The target is a BrnT family toxin from Pseudomonadota; toxins of this family are the ribonuclease half of a bacterial toxin–antitoxin pair. The binder is a nanobody, a single antibody domain that reaches its target mainly through three loops, CDR1 to CDR3. Every structure here is modelled, and every effect on binding is a computer's estimate from the modelled interface, not a laboratory measurement.

Target sequence: MTSGRTITFDPAKETANQDKHGVSLSLLGAVLEGETVTREDTRRDYGEARFATYGYVEDRLYVAVWTRRGDILRSISVRKANAREQERYG

Starting nanobody: EVQLVESGGGLVQAGESLRLSCAASGSLFSALLSGWYRQPPGKQREGVAAITGFSIKMYAESVKGRFAISKANAKNTVYLQMNSLRPEDTAVYYCKVTIRGRSYWGQGTQVTVSS

Backbone model:
Amino acid sequence: MTSGRTITFDPAKETANQDKHGVSLSLLGAVLEGETVTREDTRRDYGEARFATYGYVEDRLYVAVWTRRGDILRSISVRKANAREQERYG
Amino acid sequence: EVQLVESGGGLVQAGESLRLSCAASGSLFSALLSGWYRQPPGKQREGVAAITGFSIKMYAESVKGRFAISKANAKNTVYLQMNSLRPEDTAVYYCKVTIRGRSYWGQGTQVTVSS
């Protein structure tokens, strides 16, 4: 998937992601280990490229949002895919 | 059932290093994620580092470059090497392992970093 082997995350965003979605930002690592579909998100100017990756972990489809800074990926959010996403990407 | 026991915590001065170990009572070969969380005094538990089954390593931004996670499957052990410790790293550190959809937690080991 990428040349980077290291993923980072902001602890405050990790807490927010767990409160909101019940999922750890570190699950991005597991999402990236399987077959995935990745789309660049260009709908807003985020100041850096933002990507959404869809992939299965233990038979459940997730969507993970991340950015790249050099060889390091930054995990921004992770959640279970909704019904529309399951239909489109599942 | 998997039991996790953390060790290696203690009281150290800022700038020093510690190595935490998390020994599992069962095989970690099939673990989806193995990692470390910490709970600073008066704060919520937060993620520190994680390693996947294919050894993808993940770090909180505040510890990247200072902490290194690893595992030894032959020893059923996950390690956290903590270098250049700072007072804000003071917390109870917990090991967490996820296997086949179940998460297991250790009871924690105290790390205290004085200035």
């Amino acid at each position: 998937m990428t040349s980077g082997r290291t993923i980072t995350f902001d602890p405050a965003k990790e807490t927010a992601n767990q409160d909101k979605h019940g999922v750890s930002l570190s699950l991005l690592g597991a999402v990236l280990e399987g077959e995935t579909v990745t789309r660049e998100d260009t709908r807003r100017d985020y100041g850096e490229a933002r990507f959404a990756t869809y992939g299965y972990v233990e038979d459940r489809l997730y969507v993970a949002v991340w950015t790249r800074r050099g060889d390091i990926l930054r995990s921004i959010s992770v959640r279970k895919a909704n019904a529309r996403e399951q239909e489109r990407y599942g | 059932e998997v039991q996790l026991v953390e060790s290696g915590g203690g009281l150290v001065q800022a700038g020093e290093s510690l190595r935490l170990s998390c020994a599992a009572s069962g095989s970690l070969f099939s673990a989806l994620l193995s990692g470390w969380y910490r709970q600073p005094p008066g704060k919520q538990r937060e993620g520190v580092a994680a390693i996947t089954g294919f050894s993808i390593k993940m770090y909180a931004e505040s510890v990247k470059g200072r902490f290194a996670i690893s595992k030894a499957n032959a020893k059923n052990t996950v390690y956290l090497q903590m270098n250049s410790l700072r007072p804000e790293d003071t917390a109870v550190y917990y090991c967490k392992v996820t296997i086949r959809g179940r998460s297991y937690w250790g009871q924690g080991t105290q790390v205290t970093v004085s200035s």

Numbering runs sequentially along each chain shown, not by an antibody scheme.

The site on the target has two characters. One part is a strand, T6 to F9, with an exposed edge that can pair with another strand. The other is a helical surface around S26, L27, G29 and A30, greasy in places and bordered by two acids, E33 and E58. In the starting model, the binder's CDR2 (I56 to Y59) lies along the target strand, with backbone hydrogen bonds to I7 and F9. CDR1 (L32 and L33) covers target L27, A30 and V57, while CDR3 (R100 and G101) uses its backbone to hydrogen-bond E58. Binder E61 forms a salt bridge with target R74. This nanobody is the first parent sequence.

## Candidate 1: L33M

Binder L33 sits in CDR1 and packs against target L27. The edit swaps a branched greasy side chain for a longer, more flexible one.

This candidate is a far poorer predicted binder, so the parent sequence stays unchanged. The model finds no clear placement for M33, so there are no new contacts to compare. Perhaps the space beside L27 suits leucine's compact shape better than methionine's length.

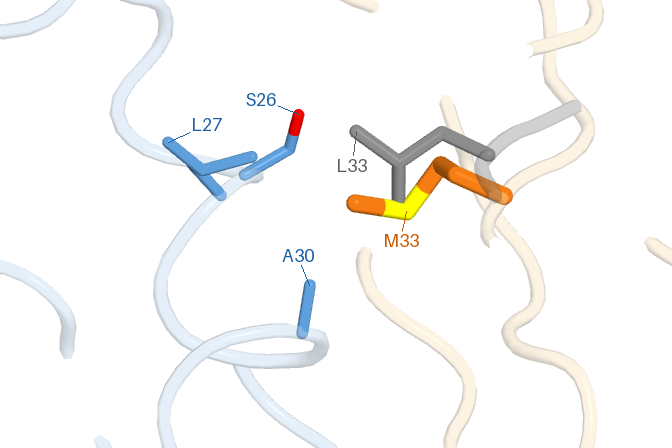
L33M, with the old side chain in gray, the new one in orange and target residues S26, L27 and A30 in blue. In every panel, a dashed line is a polar contact in that particular model; some don't hold up in repeat predictions, and the text doesn't count them.

## Candidate 2: G53D, S55W, Y59W

All three edits fall in CDR2. G53 and S55 make only slight contact with target E33. Y59 does more: it packs on T6, and its backbone pairs with I7 and F9.

Together the edits are predicted to weaken binding greatly, and the parent sequence is retained. None of the three new residues is placed with confidence. D53 would bring a negative charge near the acidic E33, which may be unfavorable, but the two bulky tryptophans arrive at the same time and the effects cannot be separated.

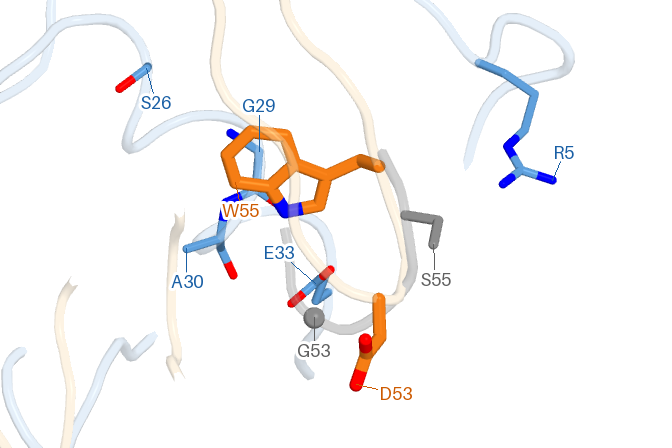
S55W and G53D, laid onto the earlier design's pose, with target residues R5, S26, G29, A30 and E33.

## Candidate 3: G53R

The same glycine is now edited alone. G53 has no side chain and only grazes target E33.

The edit is predicted to be strongly beneficial, and R53 enters the parent sequence. Yet the listed contact hardly changes: R53 also just grazes E33. The contacts therefore do not explain the gain. One inference is that replacing glycine, the most flexible residue, steadies the loop.

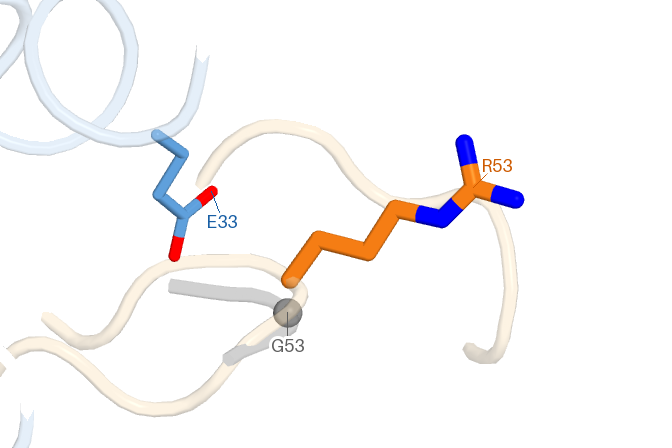
G53R beside target residue E33.

## Candidate 4: T52S, K57E, M58A

These are three more CDR2 edits. T52 packs on target G29 and E33 and hydrogen-bonds E33. K57 pairs with I7 through its backbone. M58 packs on I7, S26 and G29.

The trio is a better predicted binder, and all three edits are carried forward. S52 keeps the hydrogen bond to E33 but loses the packing, and E57 keeps its backbone pairing. A58 still touches I7 and S26, and exchanges G29 for F9. Elsewhere, binder E61 no longer packs on target D10. The smaller A58 may let the loop sit more comfortably on the strand, though the gain belongs to the set, not to any one edit.

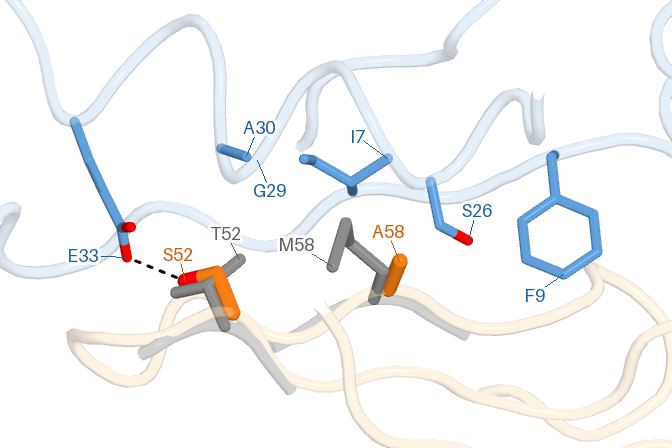
M58A and T52S, with target residues I7, F9, S26, G29, A30 and E33.

## Candidate 5: I56L, A58L, Y59L

Here three neighbors along the target strand all become leucine. I56 packs on I7, G29 and E33; A58 on I7, F9 and S26; Y59 on T6, with backbone bonds to I7 and F9.

Predicted binding is far worse, and the parent sequence remains as it was. No new leucine has a trustworthy position in the model. A likely contributor is size at position 58, where a bulkier side chain replaces alanine, but the other two edits could matter as much.

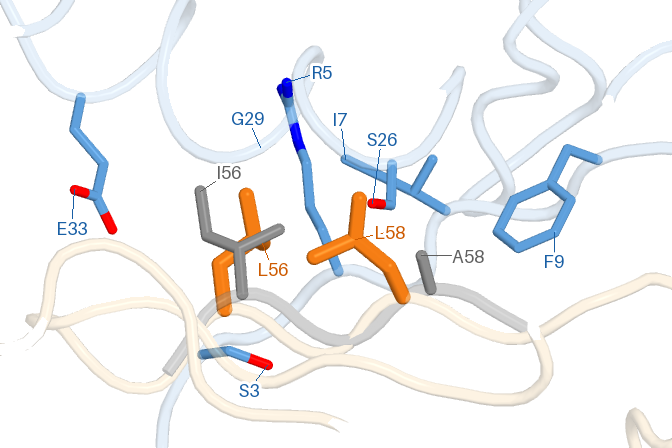
I56L and A58L, with target residues S3, R5, I7, F9, S26, G29 and E33.

## Candidate 6: L32M, I56P, Y59V

This candidate edits CDR1 and CDR2 together. L32 packs on target L27, A30 and V57, while I56 and Y59 hold the contacts just described.

The combination is predicted to be highly deleterious and is not kept. The model offers no dependable placement for any of the new residues. Proline is rigid, so P56 may disturb the backbone pairing made by its neighbors, but this candidate does not isolate that effect.

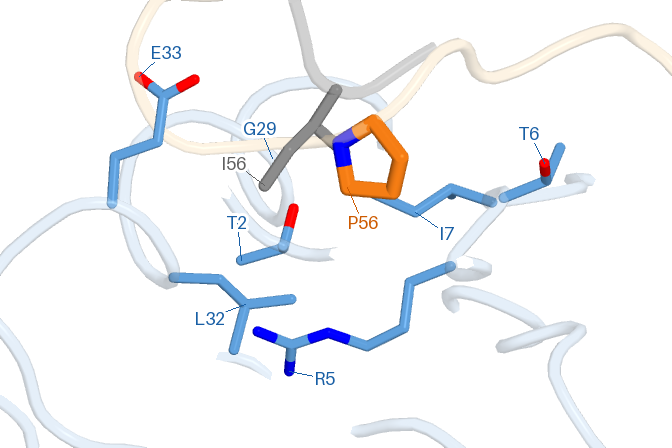
I56P, laid onto the earlier design's pose, with target residues T2, R5, T6, I7, G29, L32 and E33.

## Candidate 7: R100F

R100, in CDR3, hydrogen-bonds target E58 through its backbone. The edit replaces a long, positively charged side chain with an aromatic one.

It is predicted to be neutral, so the parent sequence keeps R100. F100 makes the same backbone bond, and binder E61 regains its packing on D10. Since the backbone makes the key contact, the side chain's identity may matter little.

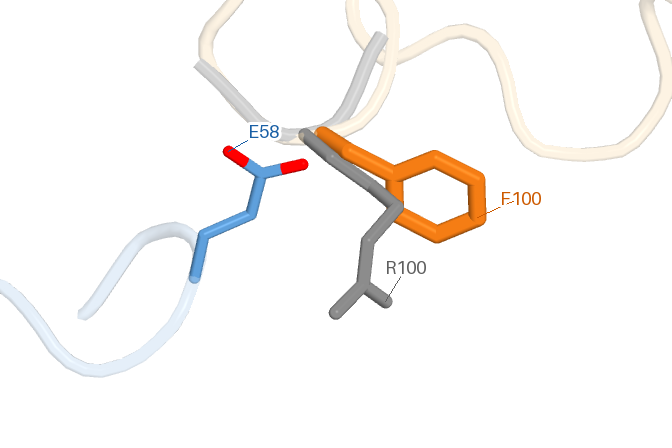
R100F beside target residue E58.

## Candidate 8: S52Y

S52 is the small CDR2 residue that hydrogen-bonds target E33. Tyrosine keeps a hydroxyl group but adds a large ring.

The edited nanobody is predicted to bind far worse, and S52 stays. Y52 has no reliable position in the model. Crowding is the simplest inference, as there may be no room for a ring here.

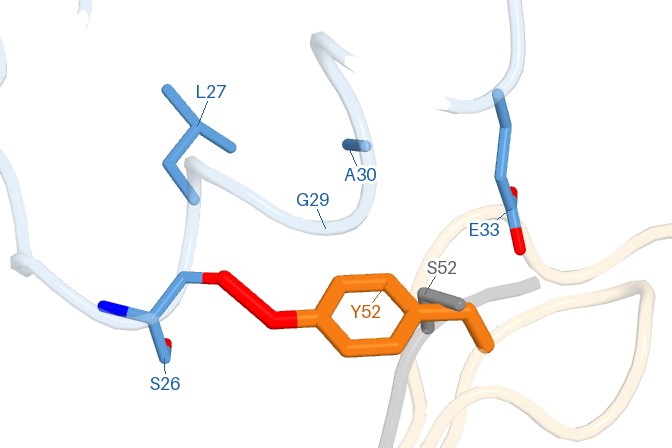
S52Y, with target residues S26, L27, G29, A30 and E33.

## Candidate 9: F29S, L32Y, F54L

F29, in CDR1, has no steady contact with the target. L32 packs on target L27, A30 and V57. F54, in CDR2, packs on E33 and also bonds it through its backbone.

This set is predicted to strengthen binding, and all three edits join the parent sequence. S29 still makes no steady contact, and L54 keeps both of F54's interactions. Y32 holds every contact of the old leucine and adds E58. That wider reach is a plausible source of the gain, although the edits were not tested singly.

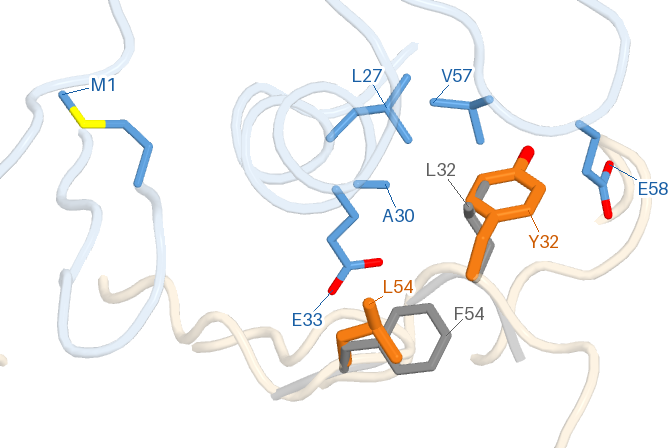
L32Y and F54L, with target residues M1, L27, A30, E33, V57 and E58.

## Candidate 10: Y32N, L33A, Y59F

Y32 now covers target L27, A30, V57 and E58. L33 packs on S26 and L27, and Y59 on T6 with its backbone bonds to I7 and F9.

The trio is a much poorer predicted binder, leaving the parent sequence in place. N32 gains a hydrogen bond to E58 but loses L27 and A30, and A33 only grazes L27. F59 keeps all of Y59's listed contacts, and framework residue Y37 gains a hydrogen bond to S24. The lost greasy cover over L27 is the likeliest cause, shared between positions 32 and 33.

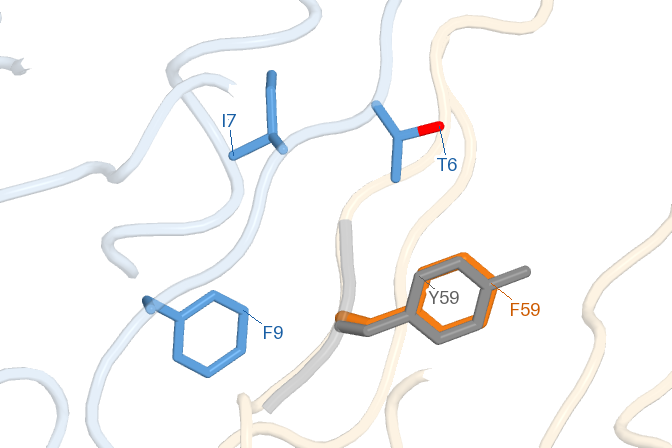
Y59F, with target residues T6, I7 and F9.

## Candidate 11: A50L, S55H, Y59N

A50 and S55 touch the target only lightly, at S26 and E33 respectively. Y59 has the packing and backbone pairing already described.

Predicted binding drops sharply, and none of these edits is adopted. L50 now packs on S26, H55 still grazes E33, and E61 packs on D10. N59 retains its backbone bonds but no longer packs on T6, and K64 loses T6 as well. Losing tyrosine's large side chain at the strand may hurt, but A50L and S55H remain possible culprits.

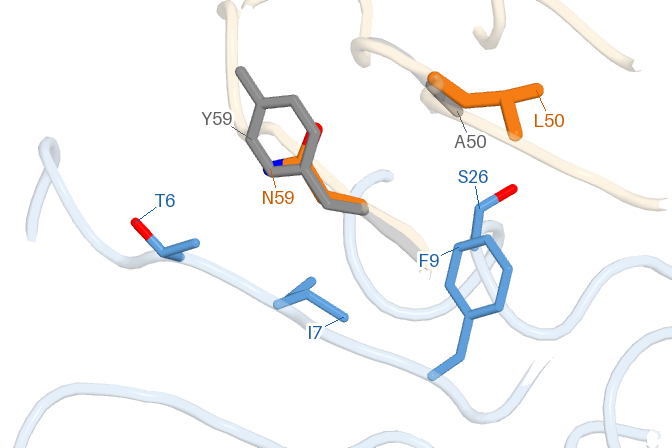
Y59N and A50L, with target residues T6, I7, F9 and S26.

## Candidate 12: L33Y, S52Y, S55Y

Three tyrosines replace L33, which packs on target S26 and L27; S52, which hydrogen-bonds E33; and S55, which grazes E33.

The result is predicted to be severely deleterious, and the parent sequence is unchanged. None of the tyrosines is confidently placed. Excess bulk is a reasonable inference, particularly as S52Y alone was also predicted to be harmful in an earlier parent.

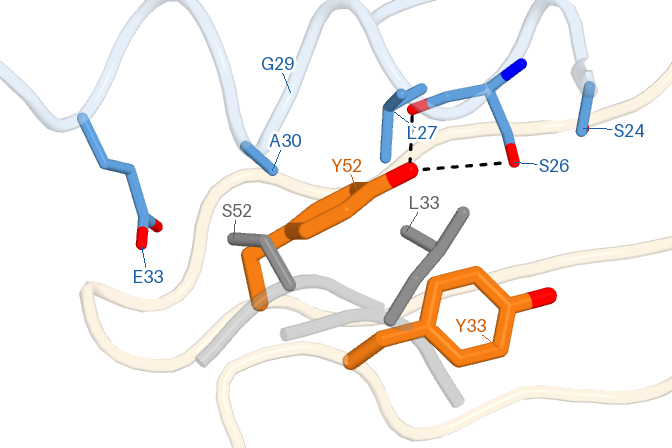
S52Y and L33Y, with target residues S24, S26, L27, G29, A30 and E33.

## Candidate 13: S52T, L54G, I99A

S52 hydrogen-bonds target E33, L54 packs on E33 and bonds it through its backbone, and I99 in CDR3 only brushes E58.

As a set, these edits leave predicted binding about where it was, and they are not carried forward. T52 keeps the hydrogen bond and adds packing on G29, A30 and E33. G54 keeps its backbone bond but loses its packing, and A99 still brushes E58. The gain at 52 may offset the loss at 54.

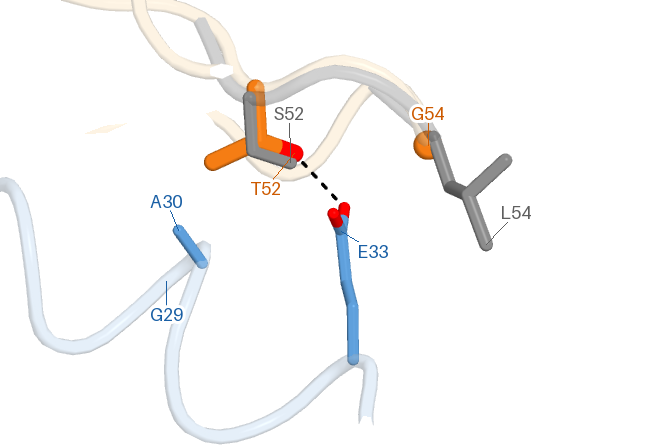
S52T and L54G, with target residues G29, A30 and E33.

## Candidate 14: L33S, S52N, R100G

L33 packs on target S26 and L27, S52 hydrogen-bonds E33, and R100 both packs on E58 and bonds it through its backbone.

This is a far poorer predicted binder, so the parent sequence stands. The model gives no clear position to any of the replacements. Serine at 33 puts a small polar group where a greasy one met L27, which probably hurts, but the other edits may contribute.

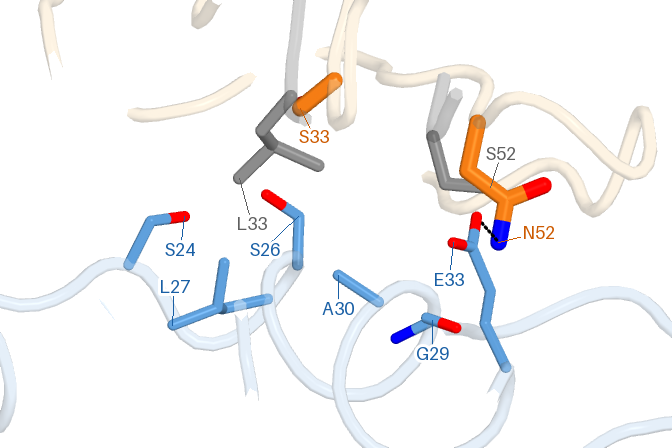
S52N and L33S, with target residues S24, S26, L27, G29, A30 and E33.

## Candidate 15: S52F

Position 52 is tested alone again. The small serine that hydrogen-bonds target E33 becomes a large, greasy ring.

The edit is predicted to weaken binding greatly, and S52 is kept. F52 packs on S26, L27, G29 and A30 but loses the hydrogen bond. R53 and S55 gain backbone bonds to E33, and binder I56 touches target L32. Meanwhile, L33 loses both S26 and L27, and Y37 loses a hydrogen bond to E14. The ring seems to take over ground that L33 covered.

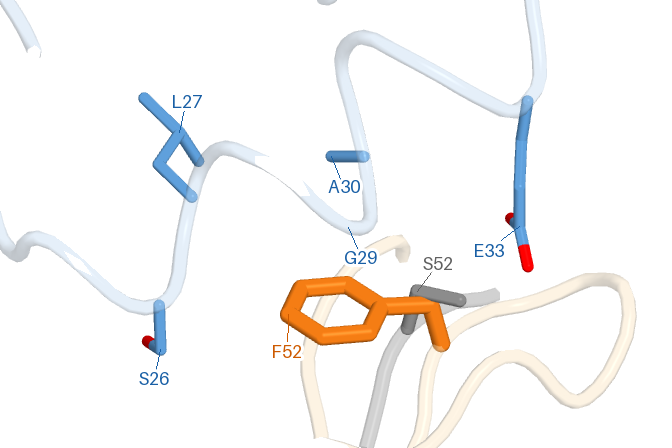
S52F, with target residues S26, L27, G29, A30 and E33.

## Candidate 16: Y32R, S52G, R53I

Y32 covers target L27, A30, V57 and E58. S52 hydrogen-bonds E33, which R53 only grazes.

The set is predicted to bind much worse, and the parent sequence carries on. R32 packs only on E58, G52 merely grazes E33, and I53 gains a backbone bond to E33. L33 loses S26, and Y37 loses its hydrogen bonds to E14 and Q18. Arginine's charge suits E58, but apparently does not make up for the contacts lost across the set.

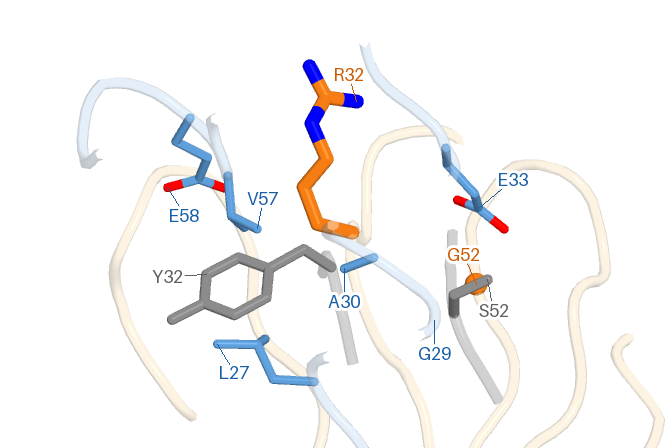
Y32R and S52G, with target residues L27, G29, A30, E33, V57 and E58.

## Candidate 17: R53S

R53 grazes target E33. Serine removes both its length and its positive charge.

Predicted binding is essentially unchanged, and R53 stays. S53 grazes E33 just as lightly, and the close approach of like charges between binder E61 and target D10 disappears. This suggests that arginine's charge is not essential here, and fits the idea that leaving glycine mattered more.

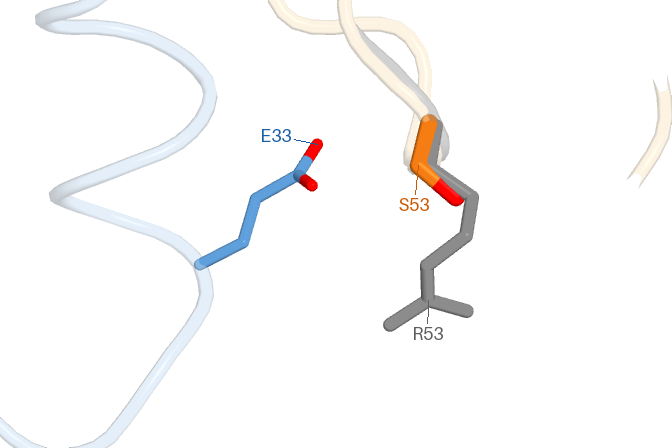
R53S beside target residue E33.

## Candidate 18: R100L

R100 packs on target E58 and hydrogen-bonds it through its backbone. Leucine is greasy and uncharged.

The edit is predicted to be neutral and is not adopted. L100 loses the packing but keeps the backbone bond, again suggesting that the backbone does the main work.

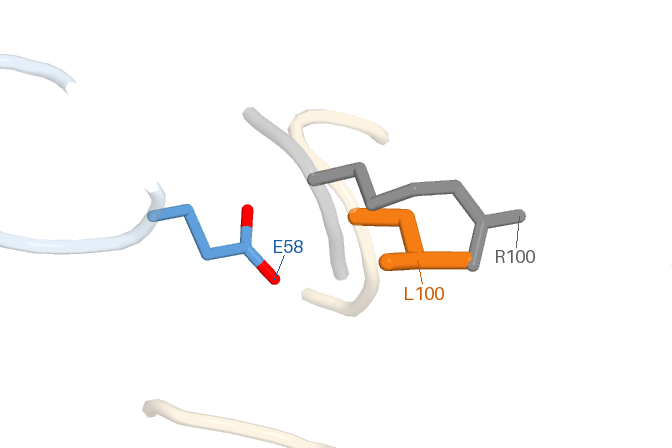
R100L beside target residue E58.

## Candidate 19: S52T

S52 hydrogen-bonds target E33. Threonine keeps the hydroxyl and adds one small methyl group.

It is neither a better nor a poorer predicted binder, and the parent sequence retains S52. T52 keeps the hydrogen bond and packs on G29, while binder E46 gains packing on P11. The methyl group is evidently small enough to be tolerated in the model.

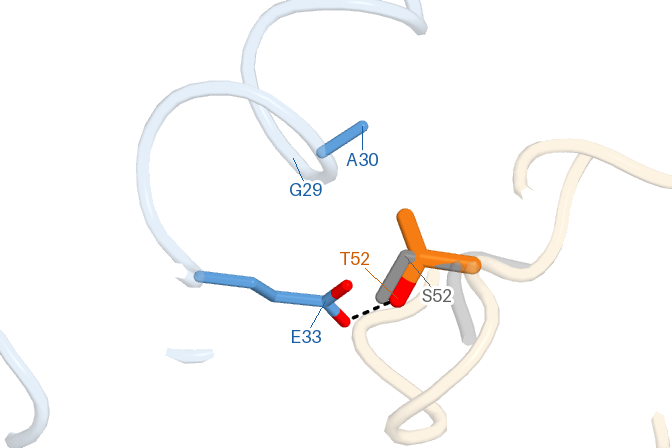
S52T, with target residues G29, A30 and E33.

## What this target wants from a binder

The overall best design is the parent sequence set by F29S, L32Y and F54L, which also carries G53R, T52S, K57E and M58A. It is a far better predicted binder than the starting nanobody.

Final nanobody: EVQLVESGGGLVQAGESLRLSCAASGSLSSAYLSGWYRQPPGKQREGVAAISRLSIEAYAESVKGRFAISKANAKNTVYLQMNSLRPEDTAVYYCKVTIRGRSYWGQGTQVTVSS

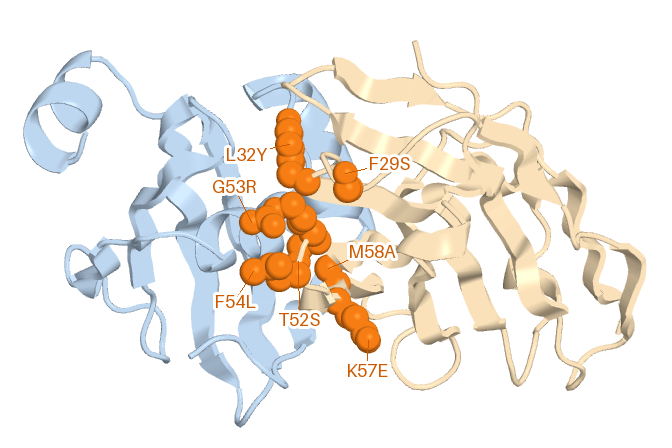
The whole final complex, with the target in pale blue, the binder in pale orange and the side chains that differ from the start as orange spheres.

The predictions favor a greasy CDR1 contact over target L27. Leucine at 33 is the clearest case: methionine alone was predicted to be harmful, and alanine, serine and tyrosine appeared only in losing sets. At 32, a broad side chain that spans L27, A30, V57 and E58 looks best, with tyrosine the leading choice.

Position 52 favors a small hydroxyl residue, serine or threonine, that can hydrogen-bond E33. Large rings there are best avoided, since both tyrosine and phenylalanine were predicted to be harmful on their own. At 53, arginine improved on glycine, and serine later matched arginine.

Along the target strand, the predictions favor keeping the backbone pairing at 57 and 59, with isoleucine at 56, a small alanine at 58 and tyrosine at 59. The evidence here is softer, because replacements at 56 and 59 were tried only in groups. Position 100 tolerates arginine, phenylalanine or leucine, as its backbone bond to E58 survives each change. The salt bridge from binder E61 to target R74 was never tested by an edit, but it is present in both the first and final models and seems sensible to preserve.